Target, an isochorismatase family protein from an Alphaproteobacteria bacterium: MPSLQHHALLINDSQRWRVDPTFDDPAYMSWTTEGGMMKPNGTEQTRAVAERIRDMADKYRDLGVPVFIICYAFDDEDHTNANGGLYMVEYKPERGDIMVRKEEMSPFLHSDVGGKNIDTVLRQRGIKTLSVAGFHASLCITDLTLDALDKKYEVRLLEDCIGENDPHPEFAVPRALEHLEKNGALRVTSIEDLVHLHNLREQESVPVFDY

Starting design, a 77-residue minibinder: MDEMEEVLERLERLPSDSSPDEDLEIKREFFRAARRKGRRANRAHRARHGGRPLSRLARFAVVQPQQRRFARLDYPR

Predicted starting complex, target first:
Amino acid sequence: MPSLQHHALLINDSQRWRVDPTFDDPAYMSWTTEGGMMKPNGTEQTRAVAERIRDMADKYRDLGVPVFIICYAFDDEDHTNANGGLYMVEYKPERGDIMVRKEEMSPFLHSDVGGKNIDTVLRQRGIKTLSVAGFHASLCITDLTLDALDKKYEVRLLEDCIGENDPHPEFAVPRALEHLEKNGALRVTSIEDLVHLHNLREQESVPVFDY
Amino acid sequence: MDEMEEVLERLERLPSDSSPDEDLEIKREFFRAARRKGRRANRAHRARHGGRPLSRLARFAVVQPQQRRFARLDYPR
């Protein structure tokens, strides 16, 4: 039986160097080229998606859905650090948010959540369904999703909350999501997902009629 | 041979009519190889310097030439 308690939100790589087009620190550059010129990794599109993720995440927290904030970070780097850390997505430990550090594209391959892999933490919490947001659709989001599906999680890709720094994200994002859908992921908007979760919450609050 | 070089050679040999799924898989293989190379360089640096990590700039420099070459291949129409 589907349950709100089996659900988590994963926000991957909503970090300043991924989504802030004004962030030009060469130590953080994942360079994108256009016509042979190197550019910062962040774009107007990825920034807009990050703002949408910010607004969306609070609604998940209000439903009591645990929020996993996944940051690509090196070694002992504090991934809440403003220089390369969170962008538009606040870490809220008083609300049960879980910080995940990784050094691989997929947090399932490698991650650190208090000394444990994310998979261990998800299973200890009884999580079976993952709503997925973040960056980049064809890279880390894809590897994260394929690994999650291989591990038998249901994956719900939040289409409006997934971005790519391609010059044509209106084509690049749907292409990546179509690939993942062919591999068994579900595609929804964040609004559709929240309505679904709200309905699960309401069903759990309604008395069951006896016969 | 360097794992990133192997993937770049595969990209250079891709037919012009390769499928989008095949292109995306090789793209991901390239970035996985880049992450592994950077991580190996960092581990070697930490072993030589009392556990101190490689700077982020130096870690990018390990893979930057191949990333630039990849960007030229990935960018063409």

The target site combines aromatic and greasy side chains (Y28, Y72, F74, M105, L139) with acidic ones (D75, D78, E103, E104, D143), and has R175 and H179 at one end. The binder meets it mainly with its second and third helices. All structures and effects here are a model's predictions, plausible but untested by experiment.

Edited positions always belong to the binder. Each trial is compared with the baseline, the best design so far.

## Trial 1

The edits are K to L at position 27 and R to N at position 56. K27 rests on target L139, while R56 lies against target A27, Y28 and F74 and hydrogen-bonds to Y28. Predicted binding is weaker, with no reliable placement of the binder. Asparagine may be too short and polar to cover those rings, though either edit could be responsible.

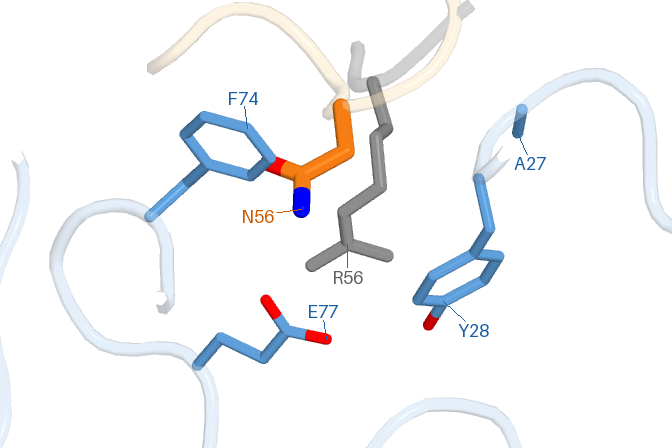
R to N at position 56, overlaid on the baseline pose near target A27, Y28 and F74, with the old side chain gray, the new one orange and target residues blue. Here and below, any dashes link polar atoms that lie close in one sampled model; the text goes by what most predictions agree on, which may be fewer bonds.

## Trial 2

Next come N to Q at position 42, which hydrogen-bonds to target D75, and Y to L at position 75, which grazes target T33. The pair is predicted to impair binding. The pose becomes uncertain, so any disturbance of that hydrogen bond is only a guess.

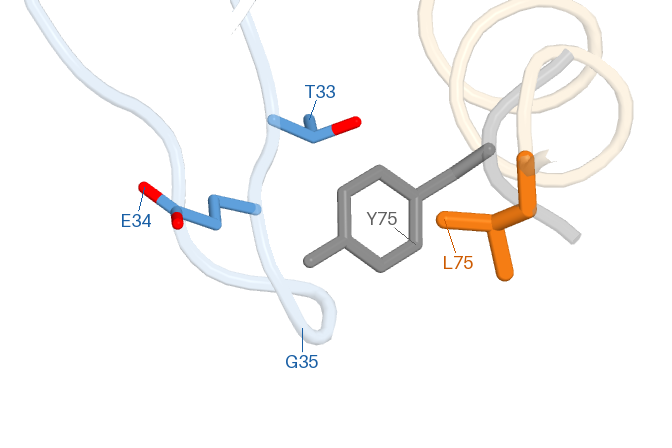
Y to L at position 75, overlaid on the baseline pose near target T33, E34 and G35.

## Trial 3

This trial combines R to Y at position 36, which has no lasting contact, with Y to T at position 75, beside target T33. Predicted affinity is lower and no dependable pose emerges. Such sparse original contacts do not explain the loss.

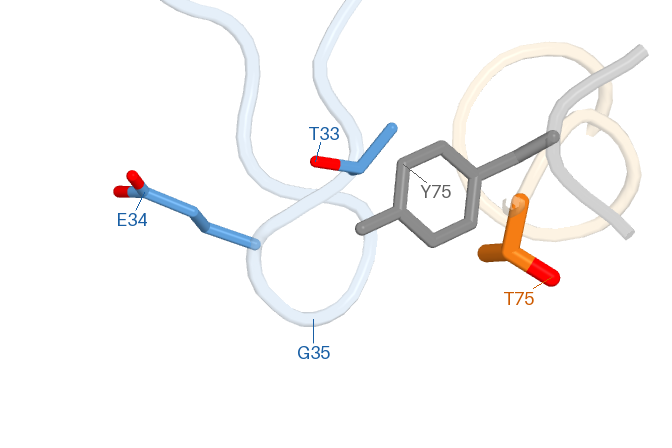
Y to T at position 75, with target T33, E34 and G35.

## Trial 4

The edits are L to W at position 24, which leans on target R175, and R to S at position 39, which forms a salt bridge with target E104. They are predicted to be tolerated, without a gain, so the baseline stays. W24 covers target R175 and A176, and S39 hydrogen-bonds to E104. The binder shifts, giving up target H179 but forming salt bridges to target R175 and D166, so gains and losses may cancel.

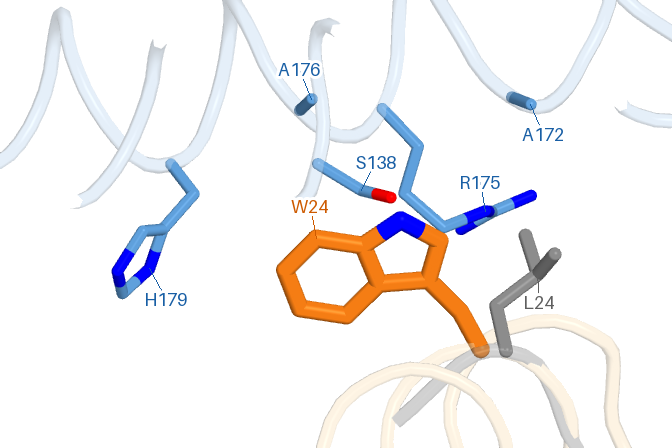
L to W at position 24, with the old binder overlaid on the new pose near target R175, A176 and H179.

## Trial 5

F to R at position 31 is paired with R to N at position 56. F31 sits on target M105 and L139, and R56 on target A27, Y28 and F74. Predicted binding is weaker, and the pose is unresolved. A charge probably suits the greasy patch poorly, but N56 is an equally possible cause.

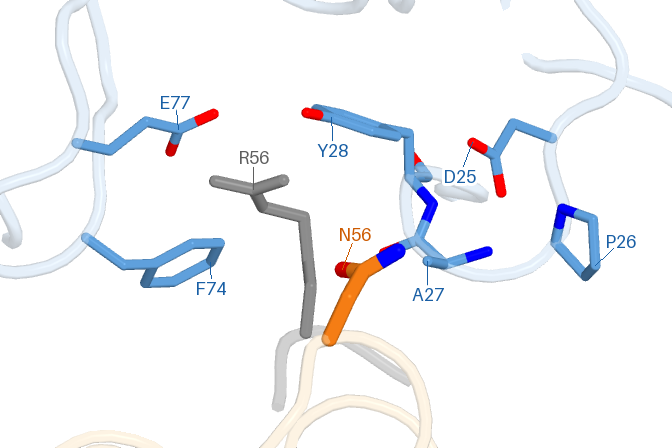
R to N at position 56, overlaid on the baseline pose near target A27, Y28 and F74.

## Trial 6

Here the edits are R to W at position 35, which touches target Y72, and Q to M at position 67, which has no regular partner. The combination is predicted to be advantageous and becomes the baseline. W35 hydrogen-bonds to target Y72 and nestles against Y72, F74 and M105, while M67 reaches target W31. Both plausibly bury more nonpolar surface, outweighing binder D21's lost contact with target H179.

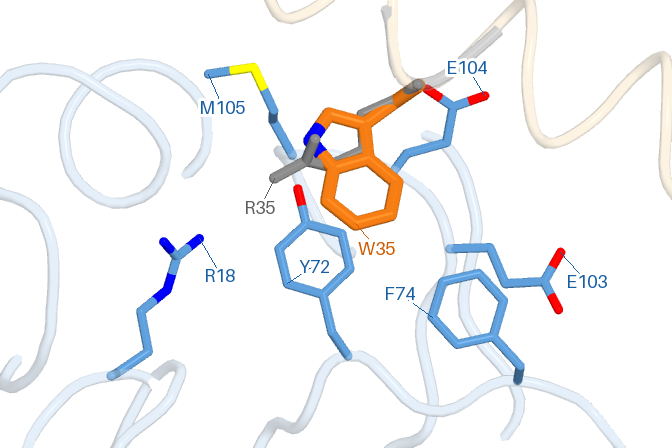
R to W at position 35, with target Y72, F74 and M105.

## Trial 7

The edits are W to F at position 35, against target Y72, F74 and M105, and F to W at position 60, which skims target P26, A27 and W31. Predicted affinity is much higher, and both are carried forward.

F35 sits among target Y72, E104 and M105, while W60 only brushes target A27, M29 and M38. Binder R39 and N42 gain contact with target E103, and N42 also meets target F74. The smaller ring at 35 may let the helix seat better, although W60 could contribute.

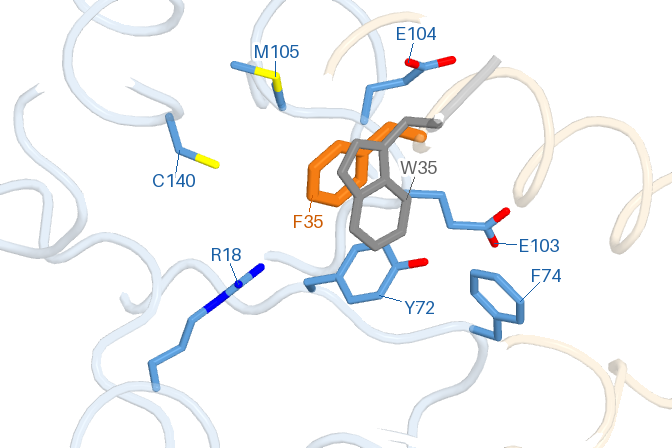
W to F at position 35, with target Y72, F74, E104 and M105.

## Trial 8

R to E at position 39 comes with A to M at position 71. R39 contacts target E103, E104 and H110, forming a salt bridge with E104, and A71 touches target T33. The pair is predicted to be severely damaging, and no trustworthy pose remains. Repulsion between glutamates is a likely cause, and methionine might also crowd T33.

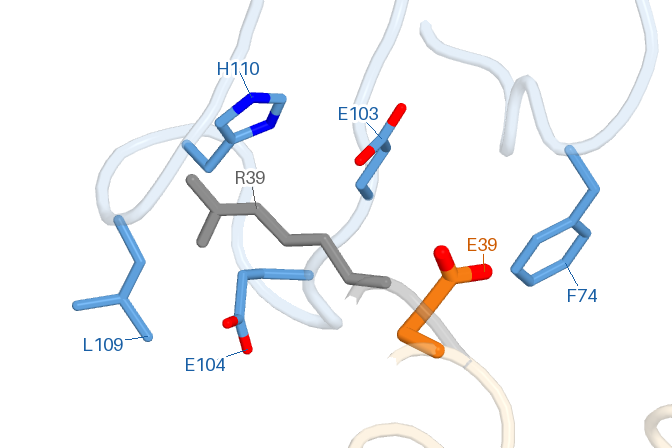
R to E at position 39, with target E103, E104 and H110.

## Trial 9

The edits are F to H at position 35, among target Y72, E104 and M105, and R to L at position 59, which lies on target F74 and pairs with target D78. Predicted binding is far weaker. H35 keeps the same neighbours, and L59 keeps F74 without the salt bridge. Binder R28, R32 and N42 each lose some packing. A polar ring may suit this pocket poorly, though this trial cannot separate the edits.

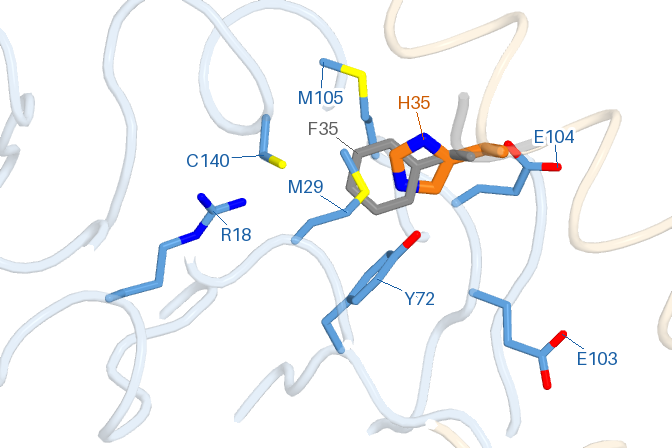
F to H at position 35, with target Y72, E104 and M105.

## Trial 10

F to N at position 35, in the same pocket, accompanies R to Y at position 46, which hydrogen-bonds to the backbone of target F74 near the like-charged target R101. Together they are predicted to impair binding greatly. N35 has only a hydrogen bond to target Y72, and Y46 finds no stable partner. A polar bond probably cannot replace the ring's packing.

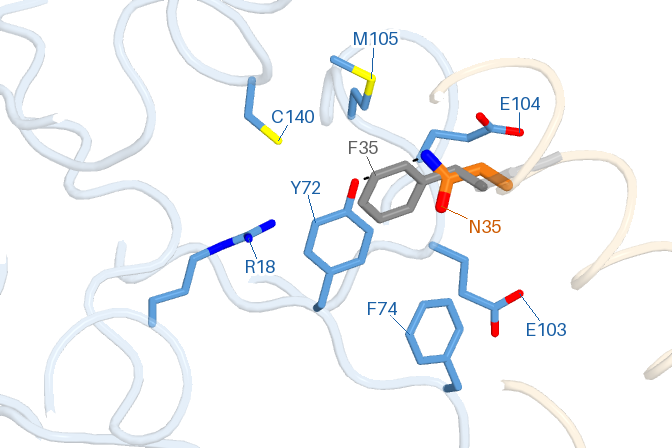
F to N at position 35, with target Y72, E104 and M105.

## Trial 11

This trial makes R to Y at position 32 and F to T at position 35. Both old residues touch target M105, and R32 also forms a salt bridge with target D143. Predicted affinity is much lower, with no credible pose. Removing a charge pair and a pocket-filling ring together may undermine the centre of the interface.

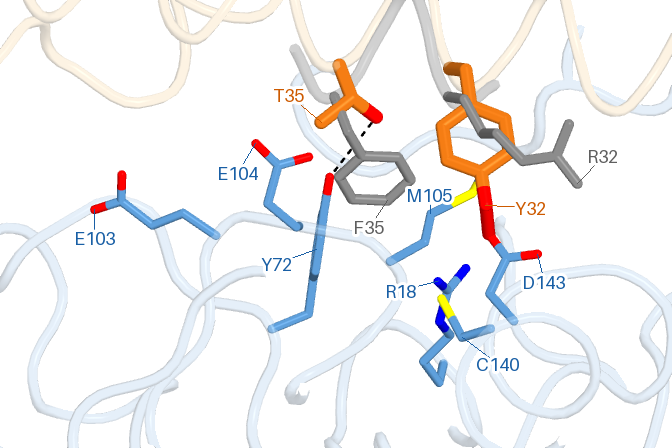
F to T at position 35 and R to Y at position 32, with target Y72, M105 and D143.

## Trial 12

The edits are R to Y at position 39, the partner of target E104, and Y to S at position 75, now without a lasting contact. Predicted binding is weaker. Y39 lies against target Y72, A73 and E103 and hydrogen-bonds to the A73 backbone, while S75 grazes target G35 and G36. The binder shifts and its F35 leaves E104, suggesting that the bulky tyrosine disturbs the seating.

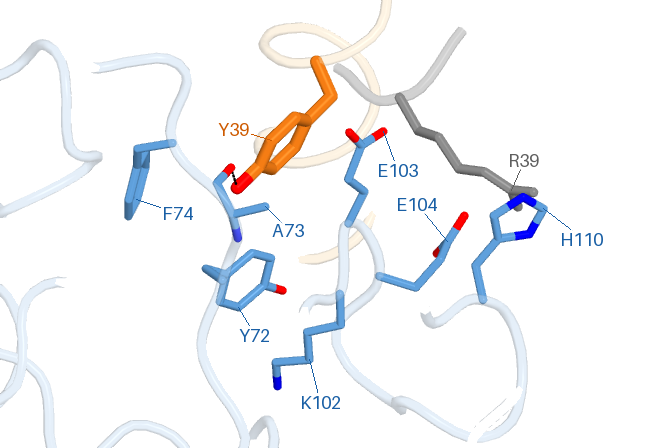
R to Y at position 39, with target Y72, A73, E103 and E104.

## Trial 13

F to Y at position 35, among target Y72, E104 and M105, is combined with R to D at position 36, which brushes E104. This is predicted to be highly damaging. The pose moves, Y35 keeps Y72 and M105 but loses E104, and D36 has no consistent contact. The hydroxyl may fit badly, or the aspartate may be repelled by the acidic surface.

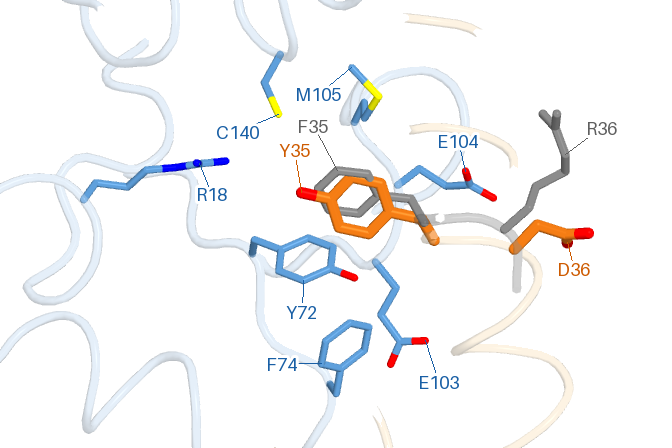
F to Y at position 35 and R to D at position 36, with target Y72, E104 and M105.

## Trial 14

The edits are R to A at position 43, which has no steady partner, and R to L at position 59, which contacts target F74 and D78. They are predicted to improve binding and enter the baseline.

A43 stays out of contact, while L59 lies against target Y72 and F74. Binder R46 gains a salt bridge to target E103, and binder R56 a hydrogen bond to the Y72 backbone. Leucine plausibly suits these rings, which also points to H35 as the problem in trial 9.

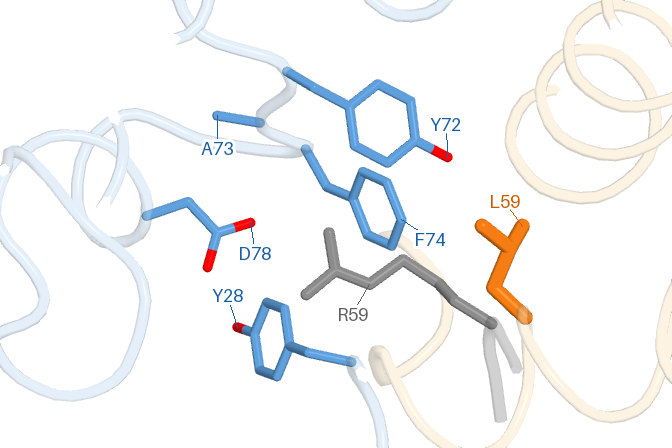
R to L at position 59, with target Y72, F74 and D78.

## Trial 15

R to Q at position 32, which contacts target M105 and D143, joins F to G at position 35, among target Y72, E104 and M105. Predicted binding is much weaker. Q32 reaches D143 with a hydrogen bond in place of the salt bridge, and G35 hardly meets its neighbours. Glycine likely empties the pocket and may loosen the helix.

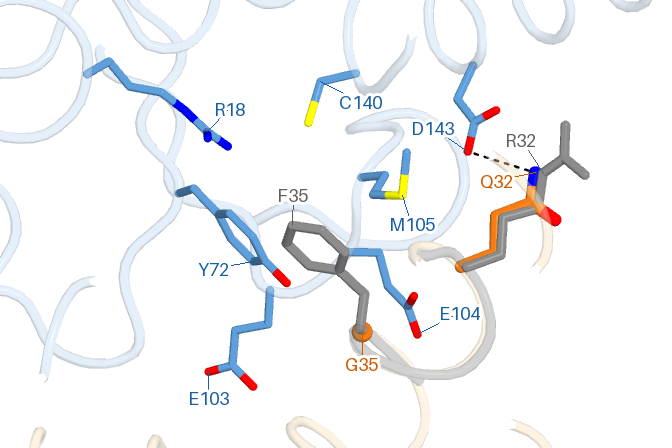
F to G at position 35 and R to Q at position 32, with target Y72, M105 and D143.

## Trial 16

The edits are R to E at position 32, the partner of target D143, and Q to A at position 66, which has no persistent contact. Predicted affinity is far lower, and the binder has no clear placement. The likeliest explanation is that attraction to D143 becomes repulsion.

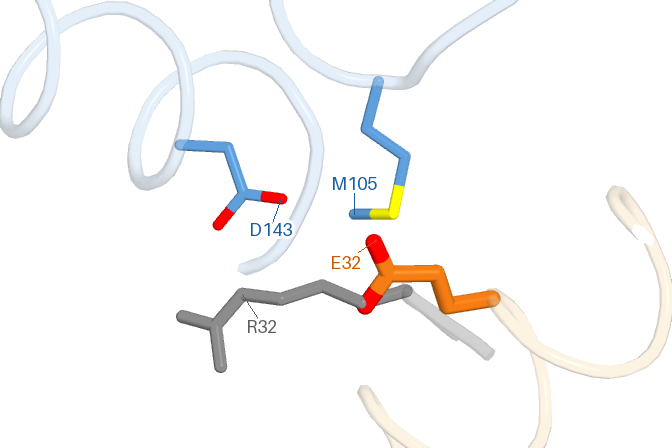
R to E at position 32, with target M105 and D143.

## Trial 17

L to F at position 54, which skims target F74, is paired with R to M at position 56. R56 covers target Y28, Y72 and F74, hydrogen-bonds to the Y72 backbone and pairs with target D78. Predicted binding is essentially unchanged, so neither edit is kept. F54 rests on F74, and M56 on target Y72, A73 and F74. Nonpolar packing may offset the lost polar bonds, as the shorter asparagine presumably could not.

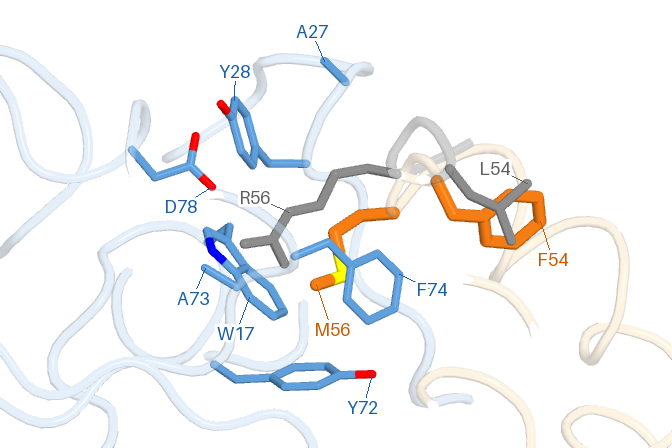
R to M at position 56 and L to F at position 54, with target Y28, Y72, F74 and D78.

## The resulting design

The best design comes from trial 14 and carries F35, A43, L59, W60 and M67. Its predicted binding is far stronger than the starting design's, and its modelled interface is confident.

Final sequence: MDEMEEVLERLERLPSDSSPDEDLEIKREFFRAAFRKGRRANAAHRARHGGRPLSRLALWAVVQPQMRRFARLDYPR

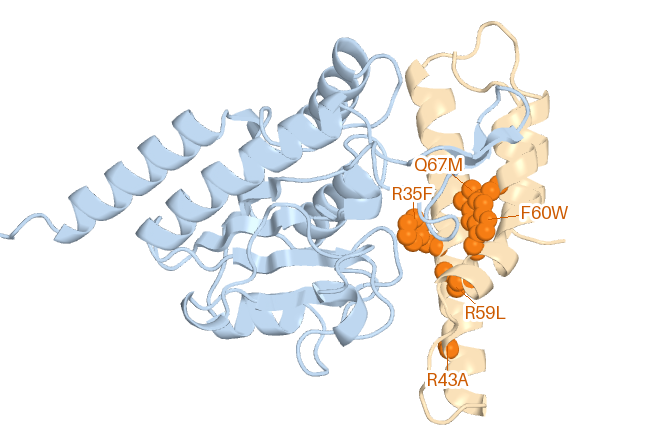
The final complex, with the target pale blue, the binder pale orange and side chains that differ from the start as orange spheres.

## What this target wants

Since every trial changes a pair of residues, single-position preferences are inferences. The predictions favor a nonpolar core, with phenylalanine at binder position 35 against target Y72 and M105, binder F31 over target M105 and L139, and binder L59 on target Y72 and F74. Binder W60 adds contact with target W31, and position 56 appears to need a long side chain, arginine or methionine.

Around that core, they favor positive charge facing the target's acids: binder R32 for target D143, binder R39 for target E104, and binder R46 for target E103. Binder R28 also holds the backbone of target S138.

They disfavor acids at binder positions 32 and 39, tyrosine at either, asparagine at 56, and small or polar replacements at 35, where even tyrosine appears in a much poorer design.